# What a Zn-Dependent Hydrolase Asks of a Small Binder

## The target and its site

The target is a Zn-dependent hydrolase from Candidatus Saccharibacteria, and the chain used here may be one domain of it.

Target sequence: MFDIEYKGANTVIISTRNSSLVVNPKLSEYGLKDTIIKDGIELATSGRFLTDDDNFKLSISYPGSYEVSGFSINGFSTSTKEGDDSVIYSINIEDVKIGIVGGVDKELSDDQLESLGVLDILILPVGGGDGLGATAAAMTARKSDANVIIPTNYADSDVNYTAEHDDLDLFLKESGLEVERTAKYKVKSGNTMPEKPTVVVLDRR

The site has three parts: a strand running from G64 to V68, a neighbouring stretch around L58 to Y62, and a loop from T51 to D54 with E42 close by. It mixes greasy surface (L58, Y62, Y66, V68) with acidic residues (E42, D52, D53, D54, D85).

The binder is a 72-residue miniprotein.

Starting design: MDLRLKVRENEDGELELIFEEVKNPDVSEEELEKAKERLLSLASKIFKKPVDEAKIRKDENGYISFKVIEKR

This is the structural model for those sequences.
Amino acid sequence: MFDIEYKGANTVIISTRNSSLVVNPKLSEYGLKDTIIKDGIELATSGRFLTDDDNFKLSISYPGSYEVSGFSINGFSTSTKEGDDSVIYSINIEDVKIGIVGGVDKELSDDQLESLGVLDILILPVGGGDGLGATAAAMTARKSDANVIIPTNYADSDVNYTAEHDDLDLFLKESGLEVERTAKYKVKSGNTMPEKPTVVVLDRR
Amino acid sequence: MDLRLKVRENEDGELELIFEEVKNPDVSEEELEKAKERLLSLASKIFKKPVDEAKIRKDENGYISFKVIEKR
């Protein structure tokens, strides 16, 4: 049982009863406050999104397997050049598997999707810039067969991206999926996934 | 050197970090020492405290691992 909430740009918080996992918590370059949670875990799809703040007990941005605080996390390298540490992740919480995409600007390959496994929830950028644009994101979402798609990184007047980003509506149109909007996405014990693939748009909080 | 990272919480609540290298028969002592230094640096970053000791182990199949335990 856990919640997912969106802080803007590439940042989400995944909270269980006892622990918090913050994905891509560094927001200061976008004119927002970094998302820092005492005793939480920070997880980044690229090292530039880590805060390295001492309040976090762990800072993850490297491929590998992490079994901590009730999270089972597997990171897979997507780096294609030099020392760029681009990592996508699968996160297991009880019976639910969450895919975290970032640090890629092309549709995920079949091998990358196979590495993530069968996903219940897929969190991915849709606004372009250094990340997936709407078309590549829609194709990745479709190929993943995830029940829930949570878009990030789309244009927002409060987020000062360094490059132009696409509006969320472009991804919604490209996906063709049902859309739900909520402040937090709550995952309860048992089978709580929607019957049909659904884009869940989270309020930026 | 192709290192695979595993981090887990042990029975005492300590964090264990293990780097397991896929078999590489031509690894020199100098390359192993550089890998150890990189591992210690990464472990310090992940655990958010200084880590200056890692144990090196080679298994029966020639795979090399580095193990670090973060003590409470």

Its first strand pairs with the target strand, backbone to backbone, through L5, V7 and E9. Its first helix brings L42, I46 and F47 to Y62, S59 and L58, and K48, just past the helix, reaches into the target's acidic loop.

Structures and outcomes alike are computed by a model, not measured in a laboratory. Each round applies its mutations to the reference, the best design so far, which is replaced only when a variant is predicted to be better.

## Strand, helix end and loop lysine

Is the E9Q/I46R/K48R variant predicted to be worse at binding than the reference? E9 pairs with the target's E67 and I46 with S59, both through backbone hydrogen bonds. K48 bonds to S59 and to the backbone of D52 and D53, and lies against D54, F56 and L58. Yes, it is predicted to be worse, and the reference stays. The model finds no trustworthy placement for the new residues, so there are no contacts to compare. One possible cause is the charge that R46 brings to a greasy position.

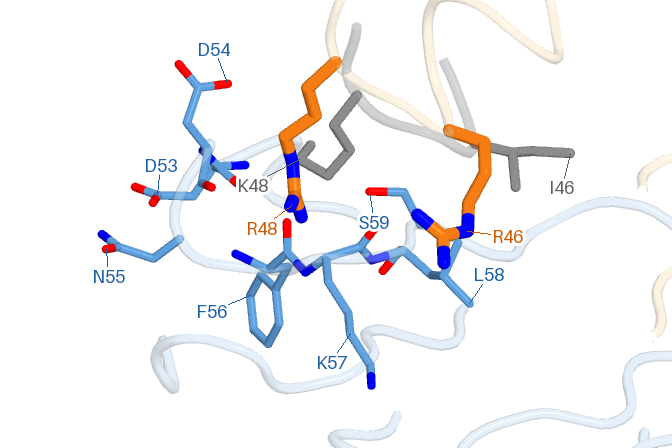
Close-up of K48R and I46R, with the variant laid onto the earlier design's pose and target residues D53 to S59 drawn; old side chains are gray, new ones orange and the target blue. Dashes in these pictures mark polar contacts in a single prediction; the text counts only contacts that most of the models share.

With respect to the target, is L5K/L15M/K48P predicted to be an improvement on the reference? L5 nestles against Y62 and Y66 and pairs with S65, L15 rests on L58, and K48 holds the acidic loop as before. No, it is a predicted step backward. Again no placement is reliable. P48 has neither the charge nor the hydrogen-bonding side chain of lysine, which may be part of the loss.

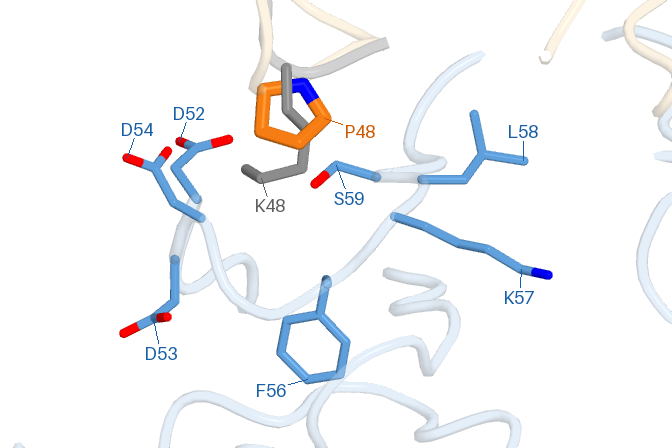
Close-up of K48P, with target residues D52, D53, D54, F56, K57, L58 and S59 drawn.

Does E9F/V22P/L42I strengthen or weaken the predicted complex? E9 pairs with E67, L42 sits against Y62, and V22 lies in a loop with no steady target contact. It weakens it, by the model's estimate, and the reference stays. The new residues have no dependable pose. F9 replaces a charged side chain with a greasy aromatic one, a plausible but unproven cause.

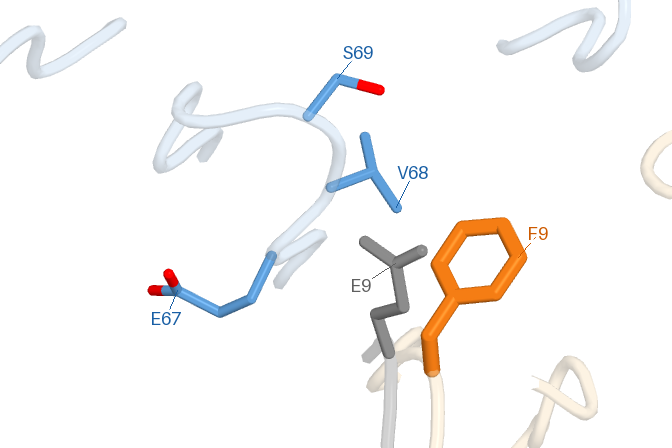
Close-up of E9F, with target residues E67, V68 and S69 drawn.

## The middle of the strand and its neighbours

Could V7A/F47L/I64V be a favourable change for binding the target? V7 pairs with S65 and E67 and touches Y66, F47 lies on L58, and I64 has no steady contact. Yes, it is predicted to be favourable, and this variant becomes the reference. A7 keeps all of V7's contacts, while L47 meets K57 and L58 only lightly. The smaller A7 may fit more easily beside Y66, but the three mutations arrive together and none can claim the gain.

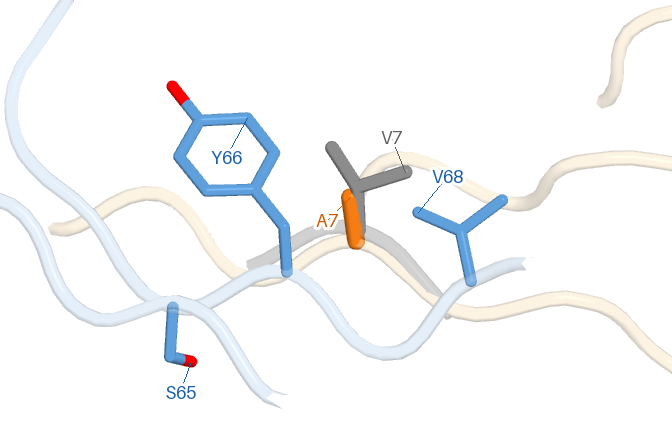
Close-up of V7A, with target residues S65, Y66 and V68 drawn.

Would E9V/L15V/I46N hurt the binder's predicted grip on the target? In the new reference, E9 pairs with E67, leans on V68 and uses its side chain to bond to the backbone of S69. L15 rests on L58, and I46 pairs with S59. Yes, binding is predicted to be far weaker. No new contact can be read with confidence. V9 cannot make a side-chain hydrogen bond to S69, which probably contributes.

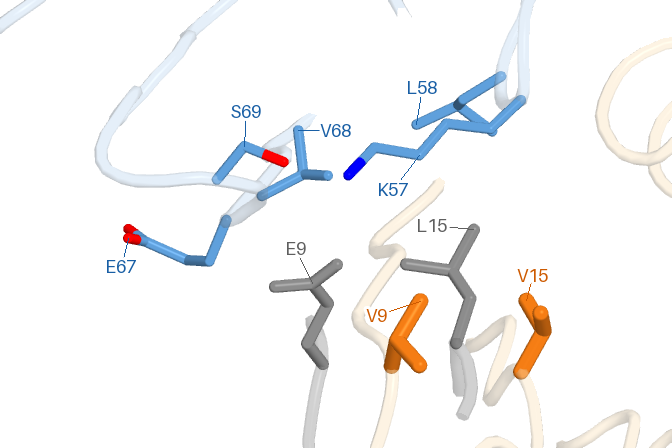
Close-up of E9V and L15V, with target residues K57, L58, E67, V68 and S69 drawn.

Does R8A/L15Y/I46A confer improved recognition of the target? R8 only grazes E67, while L15 rests on L58 and I46 pairs with S59. No, predicted recognition is far worse, and the reference stays. The pose is too uncertain to interpret. Y15 is larger and more polar than leucine, so it may suit L58 less well, though the other two mutations could matter as much.

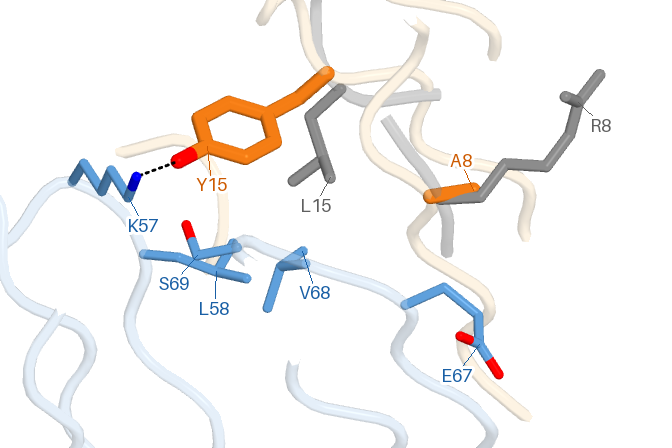
Close-up of L15Y and R8A, with target residues K57, L58, E67, V68 and S69 drawn.

## Positions facing away from the target

Is the K23D variant predicted to be worse at binding than the reference? K23 sits in a loop and has no steady contact with the target. No, the two are predicted to be comparable, and the reference stays. D23 touches nothing either, which fits the result. The model does drop a salt bridge between the binder's K48 and the target's E42, with no visible effect on the outcome.

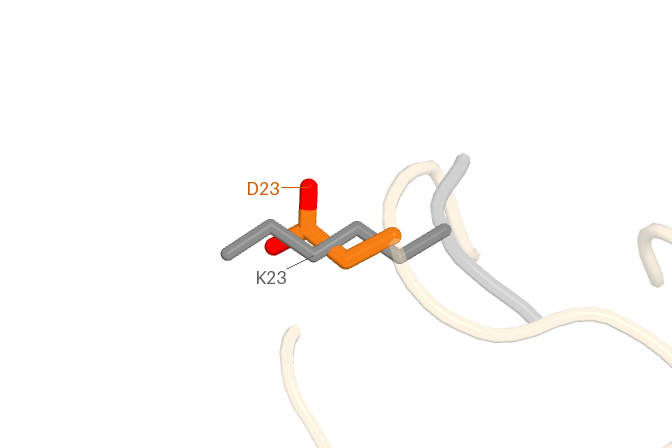
Close-up of K23D, where no target residue is close enough to be drawn.

With respect to the target, is L39A predicted to be an improvement on the reference? L39 is on the first helix, without steady target contact. Yes, a large predicted improvement, and L39A joins the reference. A39 makes no contact of its own. Elsewhere, K48 gains a bond to the backbone of T51 but loses its bond to D52 and its packing against L58, and L15 loosens from L58 too. These contacts do not explain so large a gain.

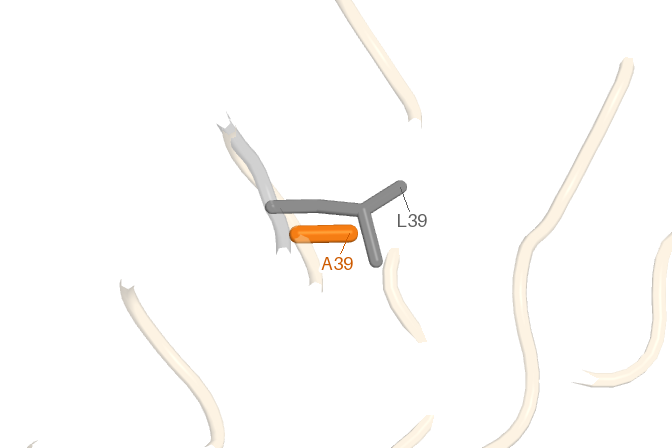
Close-up of L39A, where no target residue is close enough to be drawn.

Does V68I, a change to the binder's own V68, strengthen or weaken the predicted complex? This residue is on the last strand and has no steady target contact. It does neither, by prediction, and the reference stays. I68 also stays clear of the target, and the two side chains are alike in size and greasiness.

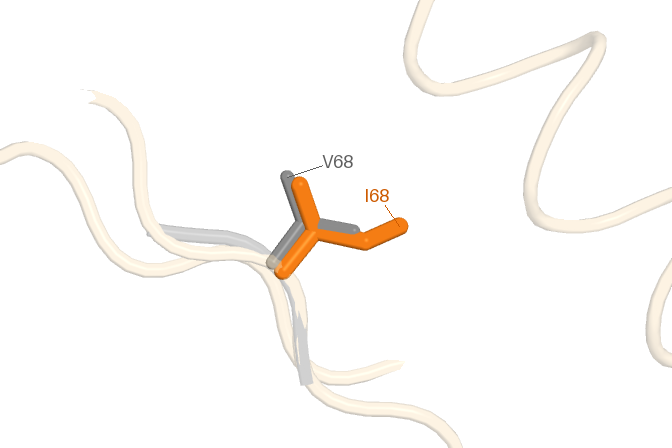
Close-up of V68I, where no target residue is close enough to be drawn.

## The helix beside S59 and D85

Could L15I/K34E/K45R be a favourable change for binding the target? L15 lightly meets L58 and V68, K45 lightly meets S59, and K34 has no steady contact. Yes, it is predicted to be favourable, and all three mutations enter the reference. I15 keeps the same light contacts, E34 still has none, and R45 now also brushes S61 and D85. Its positive charge near acidic D85 may help, though the round cannot separate the three.

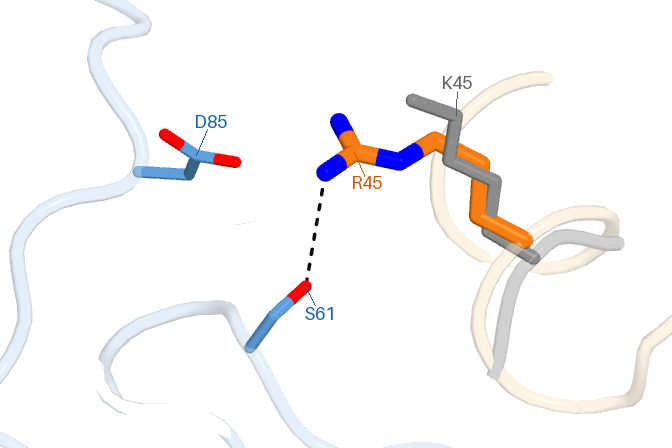
Close-up of K45R, with target residues S61 and D85 drawn.

Would K6R/D52K/N61D hurt the binder's predicted grip on the target? K6 lightly touches S65, while the binder's own D52 and N61 sit in loops without steady contact. No, binding is expected to hold steady, and the reference stays. R6 keeps both the light touch and the positive charge, and the other two positions remain out of contact.

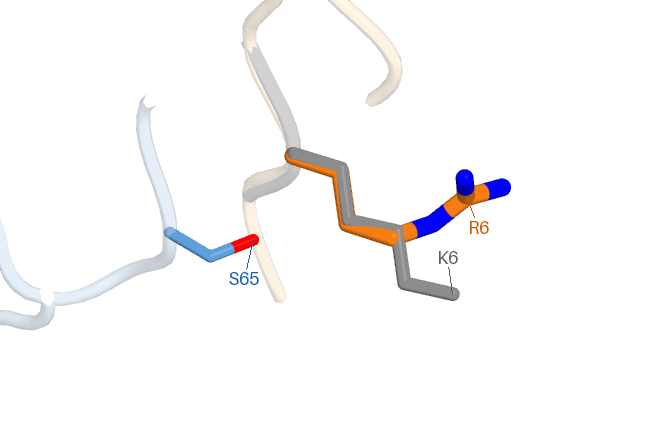
Close-up of K6R, with target residue S65 drawn.

## Strand and helix against the tyrosines

Does D2M/A7M/I46V confer improved recognition of the target? D2 has no steady contact. A7 pairs with S65 and E67 beside Y66, and I46 pairs with S59 and covers L58. No, predicted recognition is far worse. M7 keeps the pairing and spreads over L58, Y66 and V68, while V46 loses its hold on L58. R45 gains a salt bridge with the target's D52, but E9 loses its side-chain bond to S69 and K48 its bonds to T51. The bulk of M7 may disturb its surroundings.

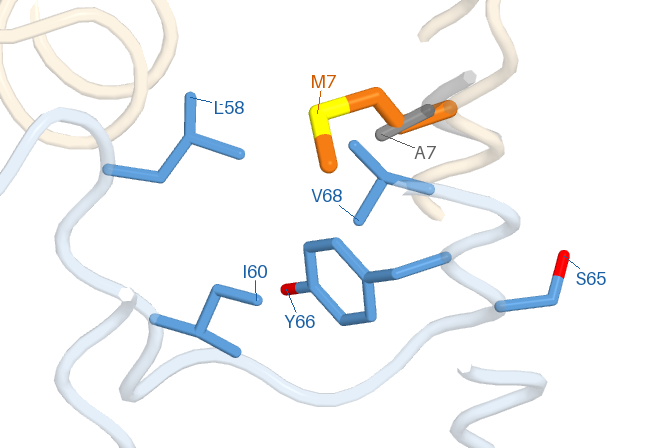
Close-up of A7M, with target residues L58, I60, S65, Y66 and V68 drawn.

Is the D2H/L42F/R45E variant predicted to be worse at binding than the reference? D2 is out of contact, L42 sits against Y62, and R45 brushes S59, S61 and D85. Yes, far worse, by prediction. F42 still meets Y62 and E45 gains a hydrogen bond to it, but L5 loses its own contact with Y62. E45 also puts a negative charge where a positive one lay near D85, a likely handicap.

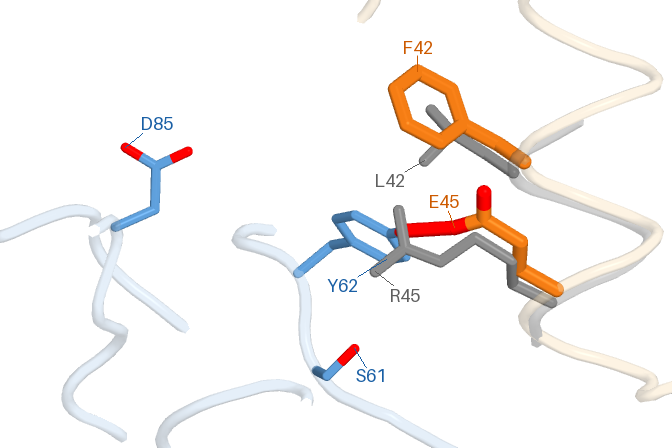
Close-up of R45E and L42F, with target residues S61, Y62 and D85 drawn.

With respect to the target, is A7Y, alone this time, predicted to be an improvement on the reference? A7 pairs with S65 and E67 and touches Y66. No, it is a predicted step backward. Y7 keeps the pairing and reaches L58, Y66 and V68, and K48 gains a bond to S59. In exchange, L3 loses a backbone bond to Y62, E9 its side-chain bond to S69, and I46 its contact with L58. The large side chain probably crowds the neighbouring contacts.

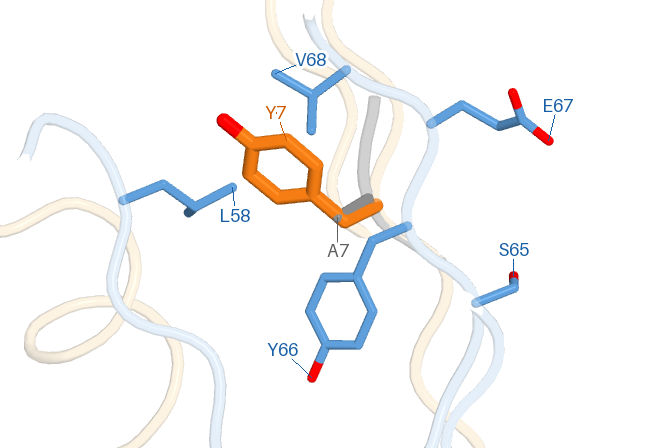
Close-up of A7Y, with target residues L58, S65, Y66, E67 and V68 drawn.

## Strand, loop and tail

Does L5F/K48R/R72S strengthen or weaken the predicted complex? L5 pairs with S65 between Y62 and Y66. K48 forms a salt bridge with E42, bonds to T51 and to the backbone of D53, and lies against D54 and S59. R72, in the tail, rests on K57. It weakens it greatly, by prediction. F5 adds G64 to its contacts, R48 keeps the salt bridge, and S72 still meets K57. The bond from L3 to Y62 and the contact of I46 with L58 both disappear. F5 may be too bulky here, but the round cannot isolate it.

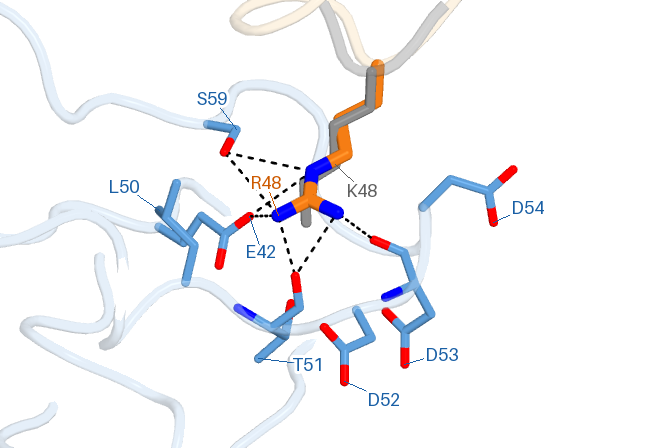
Close-up of K48R, with target residues E42, L50, T51, D52, D53, D54 and S59 drawn.

## The design that remains

The last reference is therefore the overall best. It carries V7A, L15I, K34E, L39A, K45R, F47L and I64V, and is predicted to bind far better than the starting design.

Final design: MDLRLKARENEDGEIELIFEEVKNPDVSEEELEEAKERALSLASRILKKPVDEAKIRKDENGYVSFKVIEKR

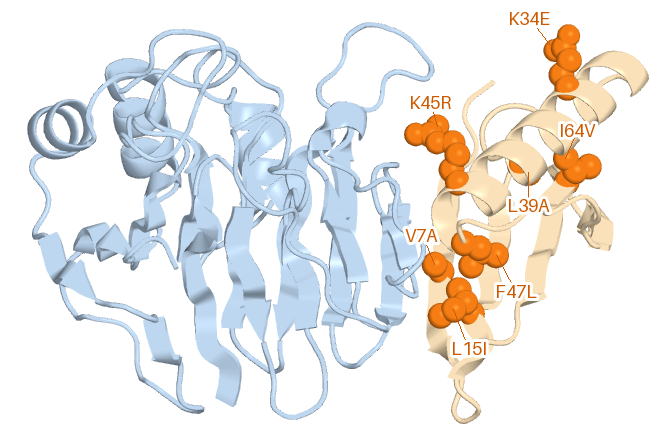
The whole final complex, with the target pale blue, the binder pale orange and the side chains that differ from the start shown as orange spheres.

## What this target wants from a binder

The predictions favor a strand that pairs with S65 and E67 and keeps a small residue at position 7. A7Y, tested alone, lowers the predicted binding, and A7M falls in a losing group. L5 is best left greasy and no larger than leucine: K5 and F5 both appear in weaker variants, though always in company.

E9 looks worth keeping. In the final model it reaches K57, V68 and S69, and Q, F and V all appear in losing groups. On the helix, I46 covers L58 and L42 meets Y62. Every replacement tried at either position belongs to a weaker variant, again never alone.

Near the acidic residues, the predictions favor positive charge: K48 beside E42 and the T51 to D54 loop, and R45 near D85. Charge alone may not be enough, since K48R sits in two losing groups. At position 15, isoleucine belongs to a winning group, while M, V and Y belong to losing ones.

Away from the contact surface, K23D and V68I change little, yet L39A brings a large predicted gain that its contacts leave unexplained. Positions out of contact deserve testing too, preferably one at a time.